# Minibinder edits against glycine cleavage system H protein

Target sequence: MNTPSNLKYAKSDEWFDPATGKVGITDFAQSQLSDIVFVEILVEEGEDITAGKPIASVESVKASAEIYAPASGKVSKVNQGVVEKPELINSDPFGEAWLIQLDGGTAGDLMDSSAYEADSASRAH

Starting binder: SSRYEAWIERFFELAVKSPEDLEKIAELFIRVFDRLVRRSSKSEIKRVKRFFDERMKAVIRIARSENDDERKIEKLEALREFLLKKLREFEEAQ

Predicted complex (target, then binder):
């Protein structure tokens, strides 16, 4: 499992990049969902959001998941690329498969990579 | 192509790749499309239905021309009929 050390992590399996404001789901999350076939972004550019708000829905053959904001801020960008190519979440969860970007993002109660690795390992299977 | 067309293409990739999971893949199709239809007009659903049927017939035609397993072809035909019925129901609900 890949857990980049420069990101912050929510217990609900979202990552937040404080340097860029980007948000996505983790390698652990995509591995539990398997092949993702549908992504819907639930927020719009310009919207002010609070940590914990639903921001996306993802679907796989195996399961569906609601994705929550790991930080509060204004949505500056929504990634249409991942909506058009949901399989990017499986292949590049920390790169091309970001979901939204926050301007002025303020992290909620987030873990560093070590804490998240321990937490997600306790939930495997 | 529209978001519906992209999703339908992904659906067919899964159905061809994993014919043993067709029932689960059909359930996924219905779940996703039911969510999407709430924001769609009757004419959009009609276009999606036509696109789905054209693609499904093409998939079945290719499977037949490659002498694929007859049980797989029968399952694909049944899936086509079932999902077209569901799409008609969504269209009528709008």
């Amino acid at each position: 499992m890949n857990t980049p050390s420069n990101l912050k992590y929510a217990k609900s399996d979202e990552w937040f990049d404080p340097a860029t404001g980007k948000v996505g789901i983790t390698d652990f999350a995509q591995s539990q969902l398997s092949d993702i076939v549908f992504v819907e972004i639930l927020v719009e550019e310009g919207e002010d959001i609070t940590a914990g708000k639903p921001i996306a829905s993802v679907e796989s053959v195996k399961a569906s998941a609601e994705i929550y904001a790991p930080a509060s801020g204004k949505v500056s960008k929504v990634n249409q690329g991942v909506v058009e190519k949901p399989e990017l979440i499986n292949s590049d969860p920390f790169g091309e498969a970001w979901l939204i970007q926050l301007d002025g993002g303020t992290a909620g109660d987030l873990m560093d990579s070590s804490a998240y690795e321990a937490d997600s390992a306790s939930r495997a299977h | 192509s529209s978001r519906y067309e992209a999703w339908i293409e992904r659906f067919f990739e899964l159905a061809v790749k994993s014919p043993e999971d067709l029932e689960k893949i059909a359930e996924l199709f219905i779940r996703v499309f039911d969510r999407l239809v709430r924001r769609s007009s009757k004419s959009e659903i009609k276009r999606v239905k036509r696109f789905f049927d054209e693609r499904m017939k093409a998939v079945i035609r290719i499977a037949r021309s490659e002498n694929d397993d007859e049980r797989k072809i029968e399952k694909l035909e049944a899936l086509r009929e079932f999902l077209l019925k569901k799409l008609r129901e969504f269209e009528e609900a709008q």

All structures here were computed rather than measured, so every effect on binding is a prediction.

## A6K and R35K

In the starting design, the first reference, binder Ala6 had no stable contact, while Arg35 hydrogen-bonded to target Ser57 and formed a salt bridge with Glu59. The edits brought a predicted gain in binding, and this variant became the reference. Lys35 kept both interactions and also lay against target Phe38, while Lys6 grazed Glu84. Either lysine may have helped on this acidic surface.

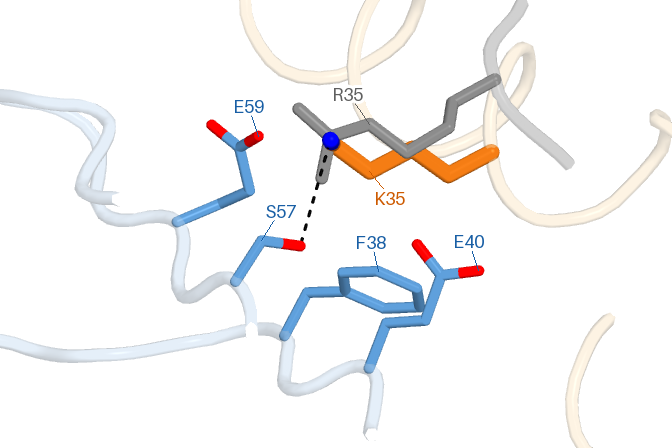
R35K near target Phe38, Glu40, Ser57 and Glu59, with the old side chain gray, the new one orange and target residues blue. Each close-up shows one of several predicted models, with close polar atoms joined by dashes; the text counts only contacts that most of the models share.

## R3H and W7V

Binder Arg3 hydrogen-bonded to the backbone of target Val39, and Trp7 only brushed Val37. Modelled binding moved neither up nor down, so the reference stayed. His3 rested on target Val83 instead, Val7 skimmed Phe38, and binder Lys17 paired with Asp35. The large tryptophan ring was apparently dispensable.

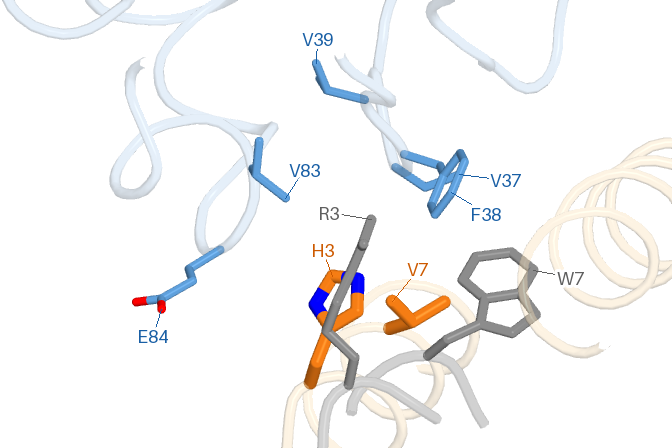
R3H and W7V beside target Val37, Phe38, Val39, Val83 and Glu84.

## W7Y, K17R and L28I

Binder Trp7 lightly touched target Val37, Lys17 had no steady partner in the reference, and Leu28 nestled against Val37, Ser60 and Val61. Predicted affinity decreased, and the edits were dropped.

Tyr7 stayed peripheral and Arg17 paired with target Asp35, but Ile28 retained only Val61. Binder Arg10 and Leu14 gained contacts, whereas Ile25 left Val61 and Arg31 lost its hydrogen bond to the Ser60 backbone. Isoleucine branches closer to the backbone than leucine and may have fitted this patch less well.

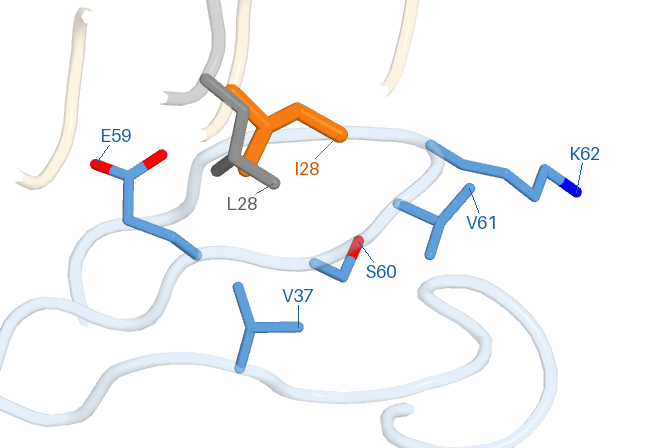
L28I among target Val37, Glu59, Ser60, Val61 and Lys62.

## R3H and R39K

Binder Arg3 bonded to the target's Val39 backbone, while loop residue Arg39 held no lasting contact in the reference. The edits were predicted to leave binding about the same and were not kept. His3 again settled on target Val83, and Lys39 formed a salt bridge with Glu40, which may have offset the lost hydrogen bond.

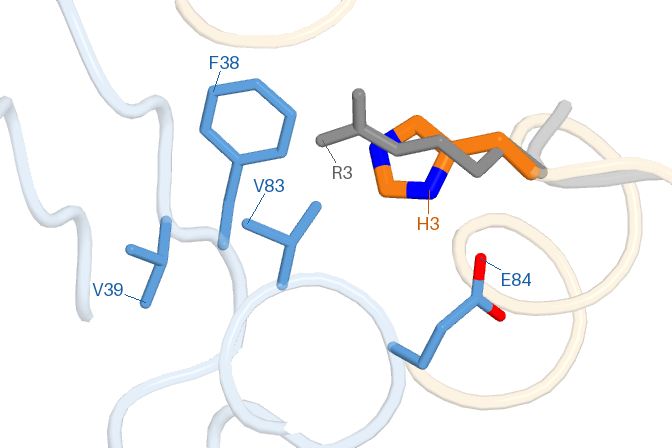
R3H with target Phe38, Val39, Val83 and Glu84.

## D34A and R38G

Neither Asp34 nor Arg38, both on binder helix 2, engaged the target. The variant was expected to bind much as before, and the reference stood. The replacements made no contact either, suggesting that these positions mattered little, although binder Arg31 lost its bond to the target's Ser60 backbone.

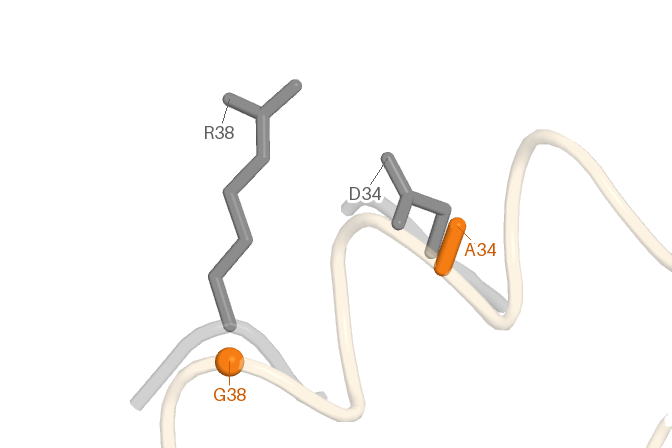
D34A and R38G, with no target residue close enough to draw.

## I25L and L36R

On binder helix 2, Ile25 lay against target Val61 and Leu36 against Phe38. The computed consequence was a large loss of binding, and the variant was discarded. It could not be placed reliably on the target. Putting a charge against an aromatic, hydrophobic surface was the likelier cause, though I25L was not tested separately.

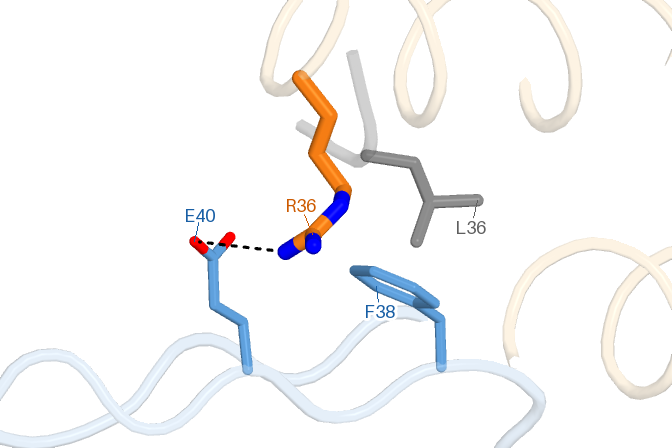
L36R near target Phe38 and Glu40.

## L14W and K35H

Binder Leu14 covered target Val37 and Val61, and Lys35 engaged Phe38, Ser57 and Glu59. Modelled binding moved downward, leaving the reference in place. No dependable bound arrangement emerged. Tryptophan may have crowded the valines, while histidine, shorter than lysine and mostly uncharged, would be a weak partner for Glu59.

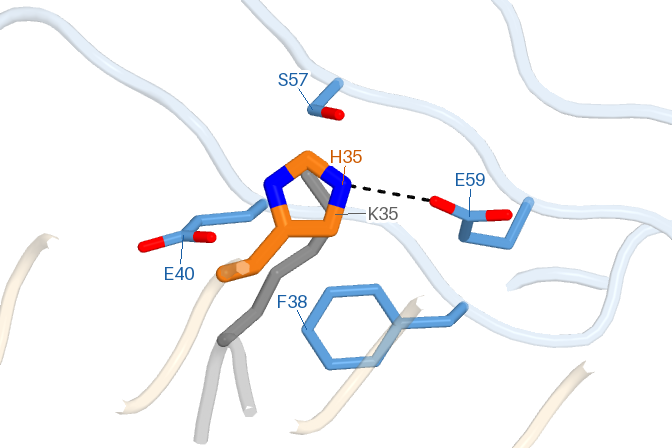
K35H beside target Phe38, Glu40, Ser57 and Glu59.

## L28I and V32W

Binder Leu28 contacted target Val37, Ser60 and Val61, and one helical turn along, Val32 sat against Phe38 and Glu59. Predicted affinity fell sharply, and both edits were rejected. The complex was too uncertain to read contacts from. Tryptophan probably overfilled the space occupied by valine, perhaps compounding a poorer fit at position 28.

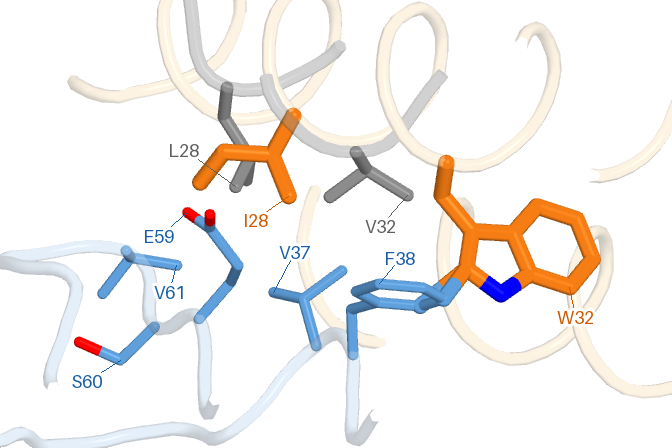
L28I and V32W with target Val37, Phe38, Glu59, Ser60 and Val61.

## K17E and R31L

Binder Lys17 lacked a steady contact in the reference, whereas Arg31 paired with target Glu59 and hydrogen-bonded to the Ser60 backbone. The edits were predicted to make a much poorer binder and were set aside. Its position on the target was unresolved. Leucine can supply neither of arginine's polar interactions, and Glu17 may have been repelled by target Asp35.

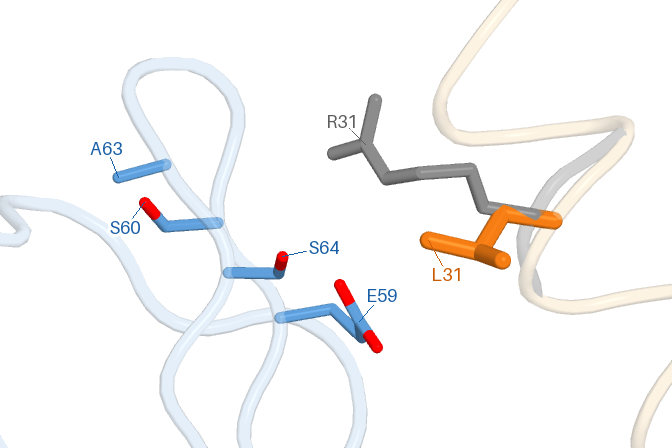
R31L near target Glu59, Ser60, Ala63 and Ser64.

## R10N and L36E

Binder Arg10 lay on target Val37, bonded to its backbone and formed a salt bridge with Glu87, while Leu36 covered Phe38. The variant was expected to bind far more loosely, so the reference was retained. No convincing complex was found. Glutamate plausibly suited Phe38 poorly, especially with target Glu40 nearby, but the contribution of R10N could not be separated.

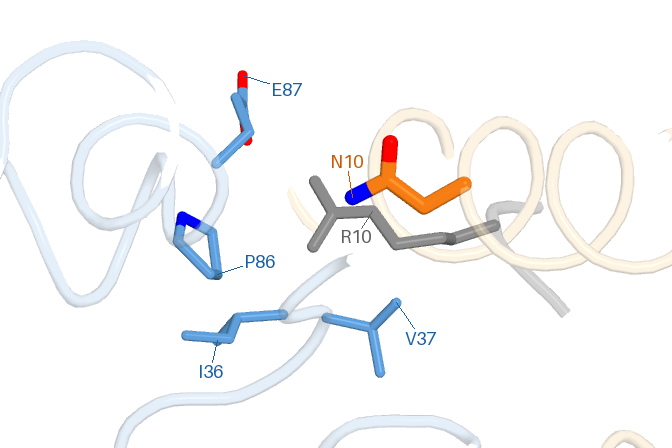
R10N beside target Ile36, Val37, Pro86 and Glu87.

## W7V, F11I and S40L

Binder Trp7 grazed target Val37, while Phe11 in helix 1 and Ser40 in a loop had no stable target contacts. The result was a predicted gain, and all three edits entered the reference.

Val7 still only brushed Val37, and neither Ile11 nor Leu40 found a steady partner. Elsewhere, binder Arg31 reached target Ser64 and Ile25 left Val61. These contacts did not clearly explain the gain, though smaller side chains on helix 1 may have let the binder settle better.

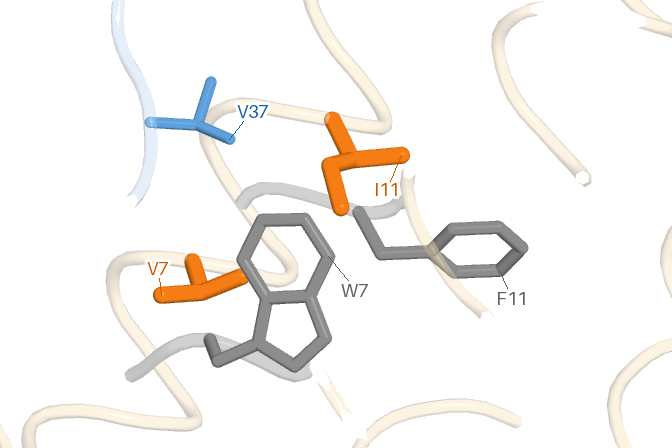
W7V and F11I with target Val37.

## R3D and L36E

Binder Arg3 and Leu36 both lay against target Phe38, with Arg3 also bonding to the Val39 backbone. Modelled binding moved steeply downward, and neither edit was kept. The binding geometry was uncertain. Both edits brought negative charge toward a hydrophobic residue with glutamates nearby, and aspartate could not donate arginine's hydrogen bond, so either may have contributed.

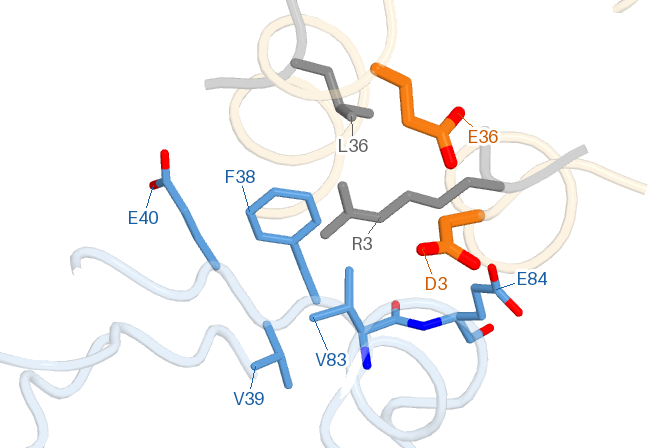
R3D and L36E, laid onto the earlier design's pose, near target Phe38, Val39, Glu40, Val83 and Glu84.

## R3M and R10L

Binder Arg3 engaged target Phe38 and Val39. Arg10 formed salt bridges with Asp35 and Glu87, bonded to the Ile36 backbone and rested on Val37. Predicted affinity decreased, and the reference was unchanged. Met3 only skimmed target Phe38 and Val83, and Leu10 kept just Val37. Stripping polar interactions from both positions at once may have been too costly.

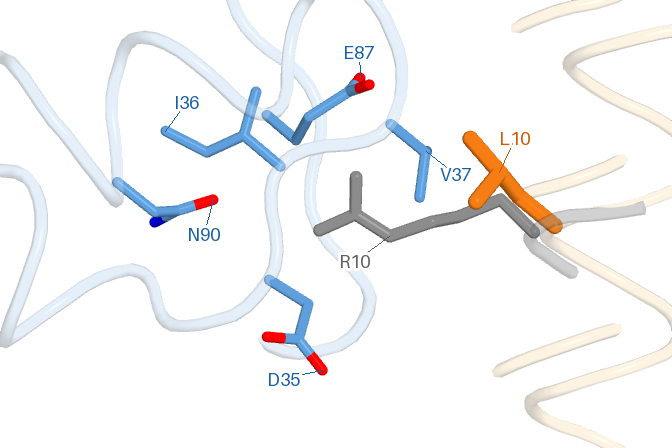
R10L among target Asp35, Ile36, Val37, Glu87 and Asn90.

## F33M and R47K

Binder Phe33 in helix 2 and Arg47 in helix 3 made no steady contact with the target. The edits were predicted to make a better binder and were carried forward. Met33 and Lys47 did not engage the target either, so contacts offered no explanation. An effect on the binder's own packing was possible.

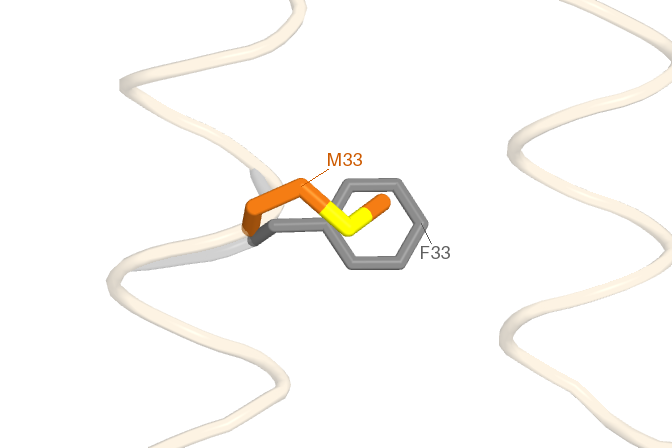
F33M, with no target residue near enough to draw.

## R10D and I73A

In this reference, binder Arg10 paired with target Asp35 and lay on Val37, while Ile73 in helix 4 had no target partner. The variant was expected to bind more tightly and became the reference.

Asp10 kept the Val37 contact but sat near the like charge of target Glu87. Meanwhile, binder Lys6 formed a salt bridge with Glu87, and Lys24 came to rest on Val61. Ala73 made no contact. The new interactions may have outweighed the repulsion, but neither edit could be credited alone.

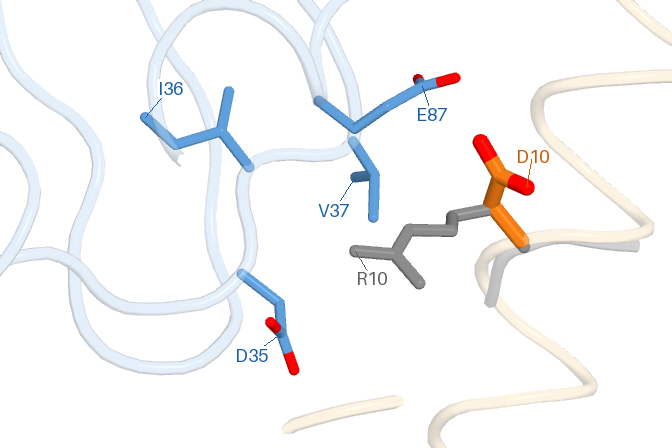
R10D beside target Asp35, Ile36, Val37 and Glu87.

## V7Y, I11L and L36I

Binder Val7 brushed target Val37 and Phe38, Ile11 now lay against Val37, and Leu36 covered Phe38. The predicted loss was large, and the edits were abandoned.

Tyr7 pressed on Val37 and Ile36 still met Phe38, but Leu11 lost its contact. Binder Arg3 gained target Val83, while Leu14 left Asp35 and Arg31 left Ser64. Tyrosine's bulk or the altered branching at positions 11 and 36 may have shifted the helices.

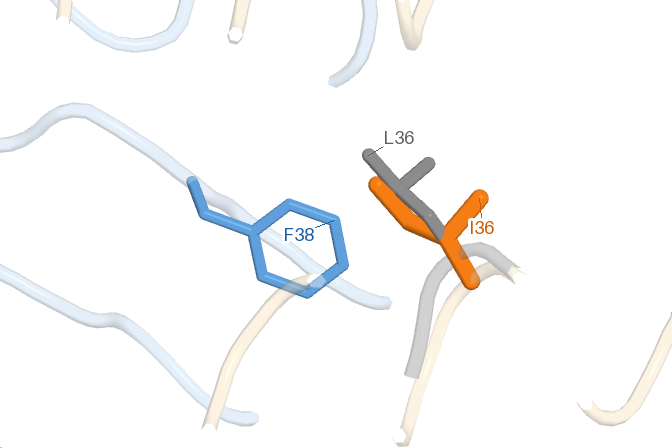
L36I with target Phe38.

## R3D, K6R and D10I

On binder helix 1, Arg3 engaged target Phe38 and Val39, Lys6 touched Lys85 and paired with Glu87, and Asp10 lay on Val37 near Glu87. Modelled binding dropped far below that of the reference, which was kept.

Arg6 preserved the salt bridge and rested on target Pro86, and Ile10 stayed on Val37, but Asp3 had no stable contact. Binder Leu14, Lys24 and Arg31 also lost Asp35, Val61 and Ser64, respectively. Since histidine had been tolerated at position 3, the acid there was a more plausible culprit than the mere absence of arginine.

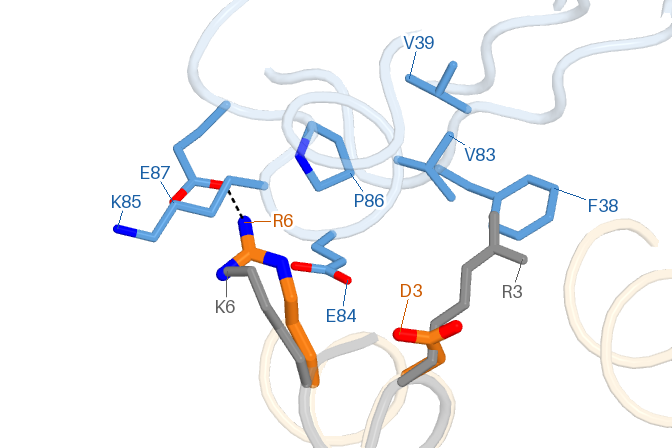
R3D and K6R near target Phe38, Val39, Val83, Glu84, Lys85, Pro86 and Glu87.

## L14F and K24V

Binder Leu14 contacted target Asp35 and Val61, and Lys24 also lay along Val61. Predicted affinity declined, and the edits were not adopted. Phe14 kept both partners, but Val24 scarcely reached Val61, and binder Leu28 and Arg31 lost Glu59 and Ser64, respectively. Valine may have been too short, or the aromatic ring may have nudged helix 2 aside.

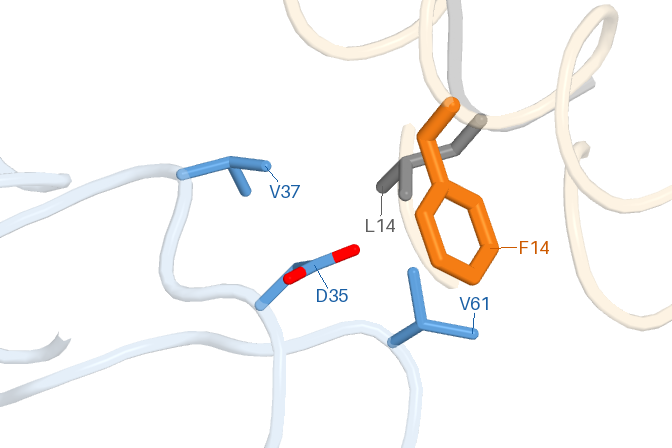
L14F with target Asp35, Val37 and Val61.

## The final design

The best design was the reference established by R10D and I73A, which also carried A6K, W7V, F11I, F33M, R35K, S40L and R47K. It was predicted to bind far better than the start, with a confidently modelled interface.

Final binder: SSRYEKVIEDIFELAVKSPEDLEKIAELFIRVMDKLVRRLSKSEIKKVKRFFDERMKAVIRIARSENDDERKAEKLEALREFLLKKLREFEEAQ

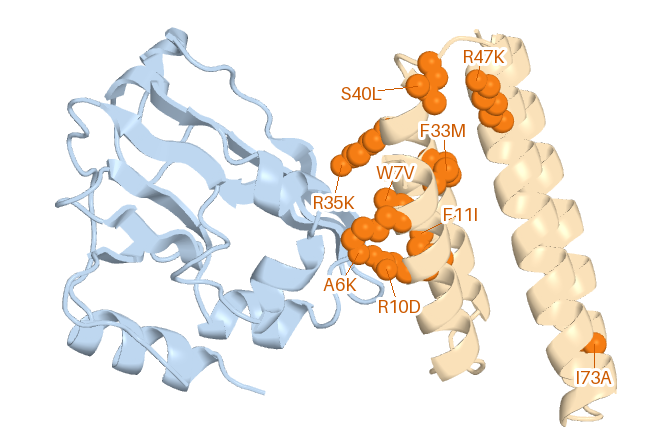
The whole final complex, with the target pale blue, the binder pale orange and side chains that differ from the start as orange spheres.

## What the predictions favor

The predictions favored medium-sized aliphatic side chains over target Val37, Phe38 and Val61, supplied by binder Ile11, Leu14, Leu28, Val32 and Leu36, with a small valine at position 7.

Around that core they favored long, basic side chains. Binder Arg31 and Lys35 paired with target Glu59 while hydrogen-bonding to Ser60 and Ser57, respectively. Lys6 met Glu87, Lys17 met Asp35, Lys24 lay on Val61, and Arg3 reached the Val39 backbone. Position 10 touched Val37 but did not require a positive charge.

Variants fared worse in the models when they carried any tested replacement of Leu36, especially a charged one, aspartate at position 3, tyrosine at 7, aromatics at 14 or 32, isoleucine at 28, or no positive charge at 31 or 35. Because every edit came with others, these are tendencies rather than isolated effects.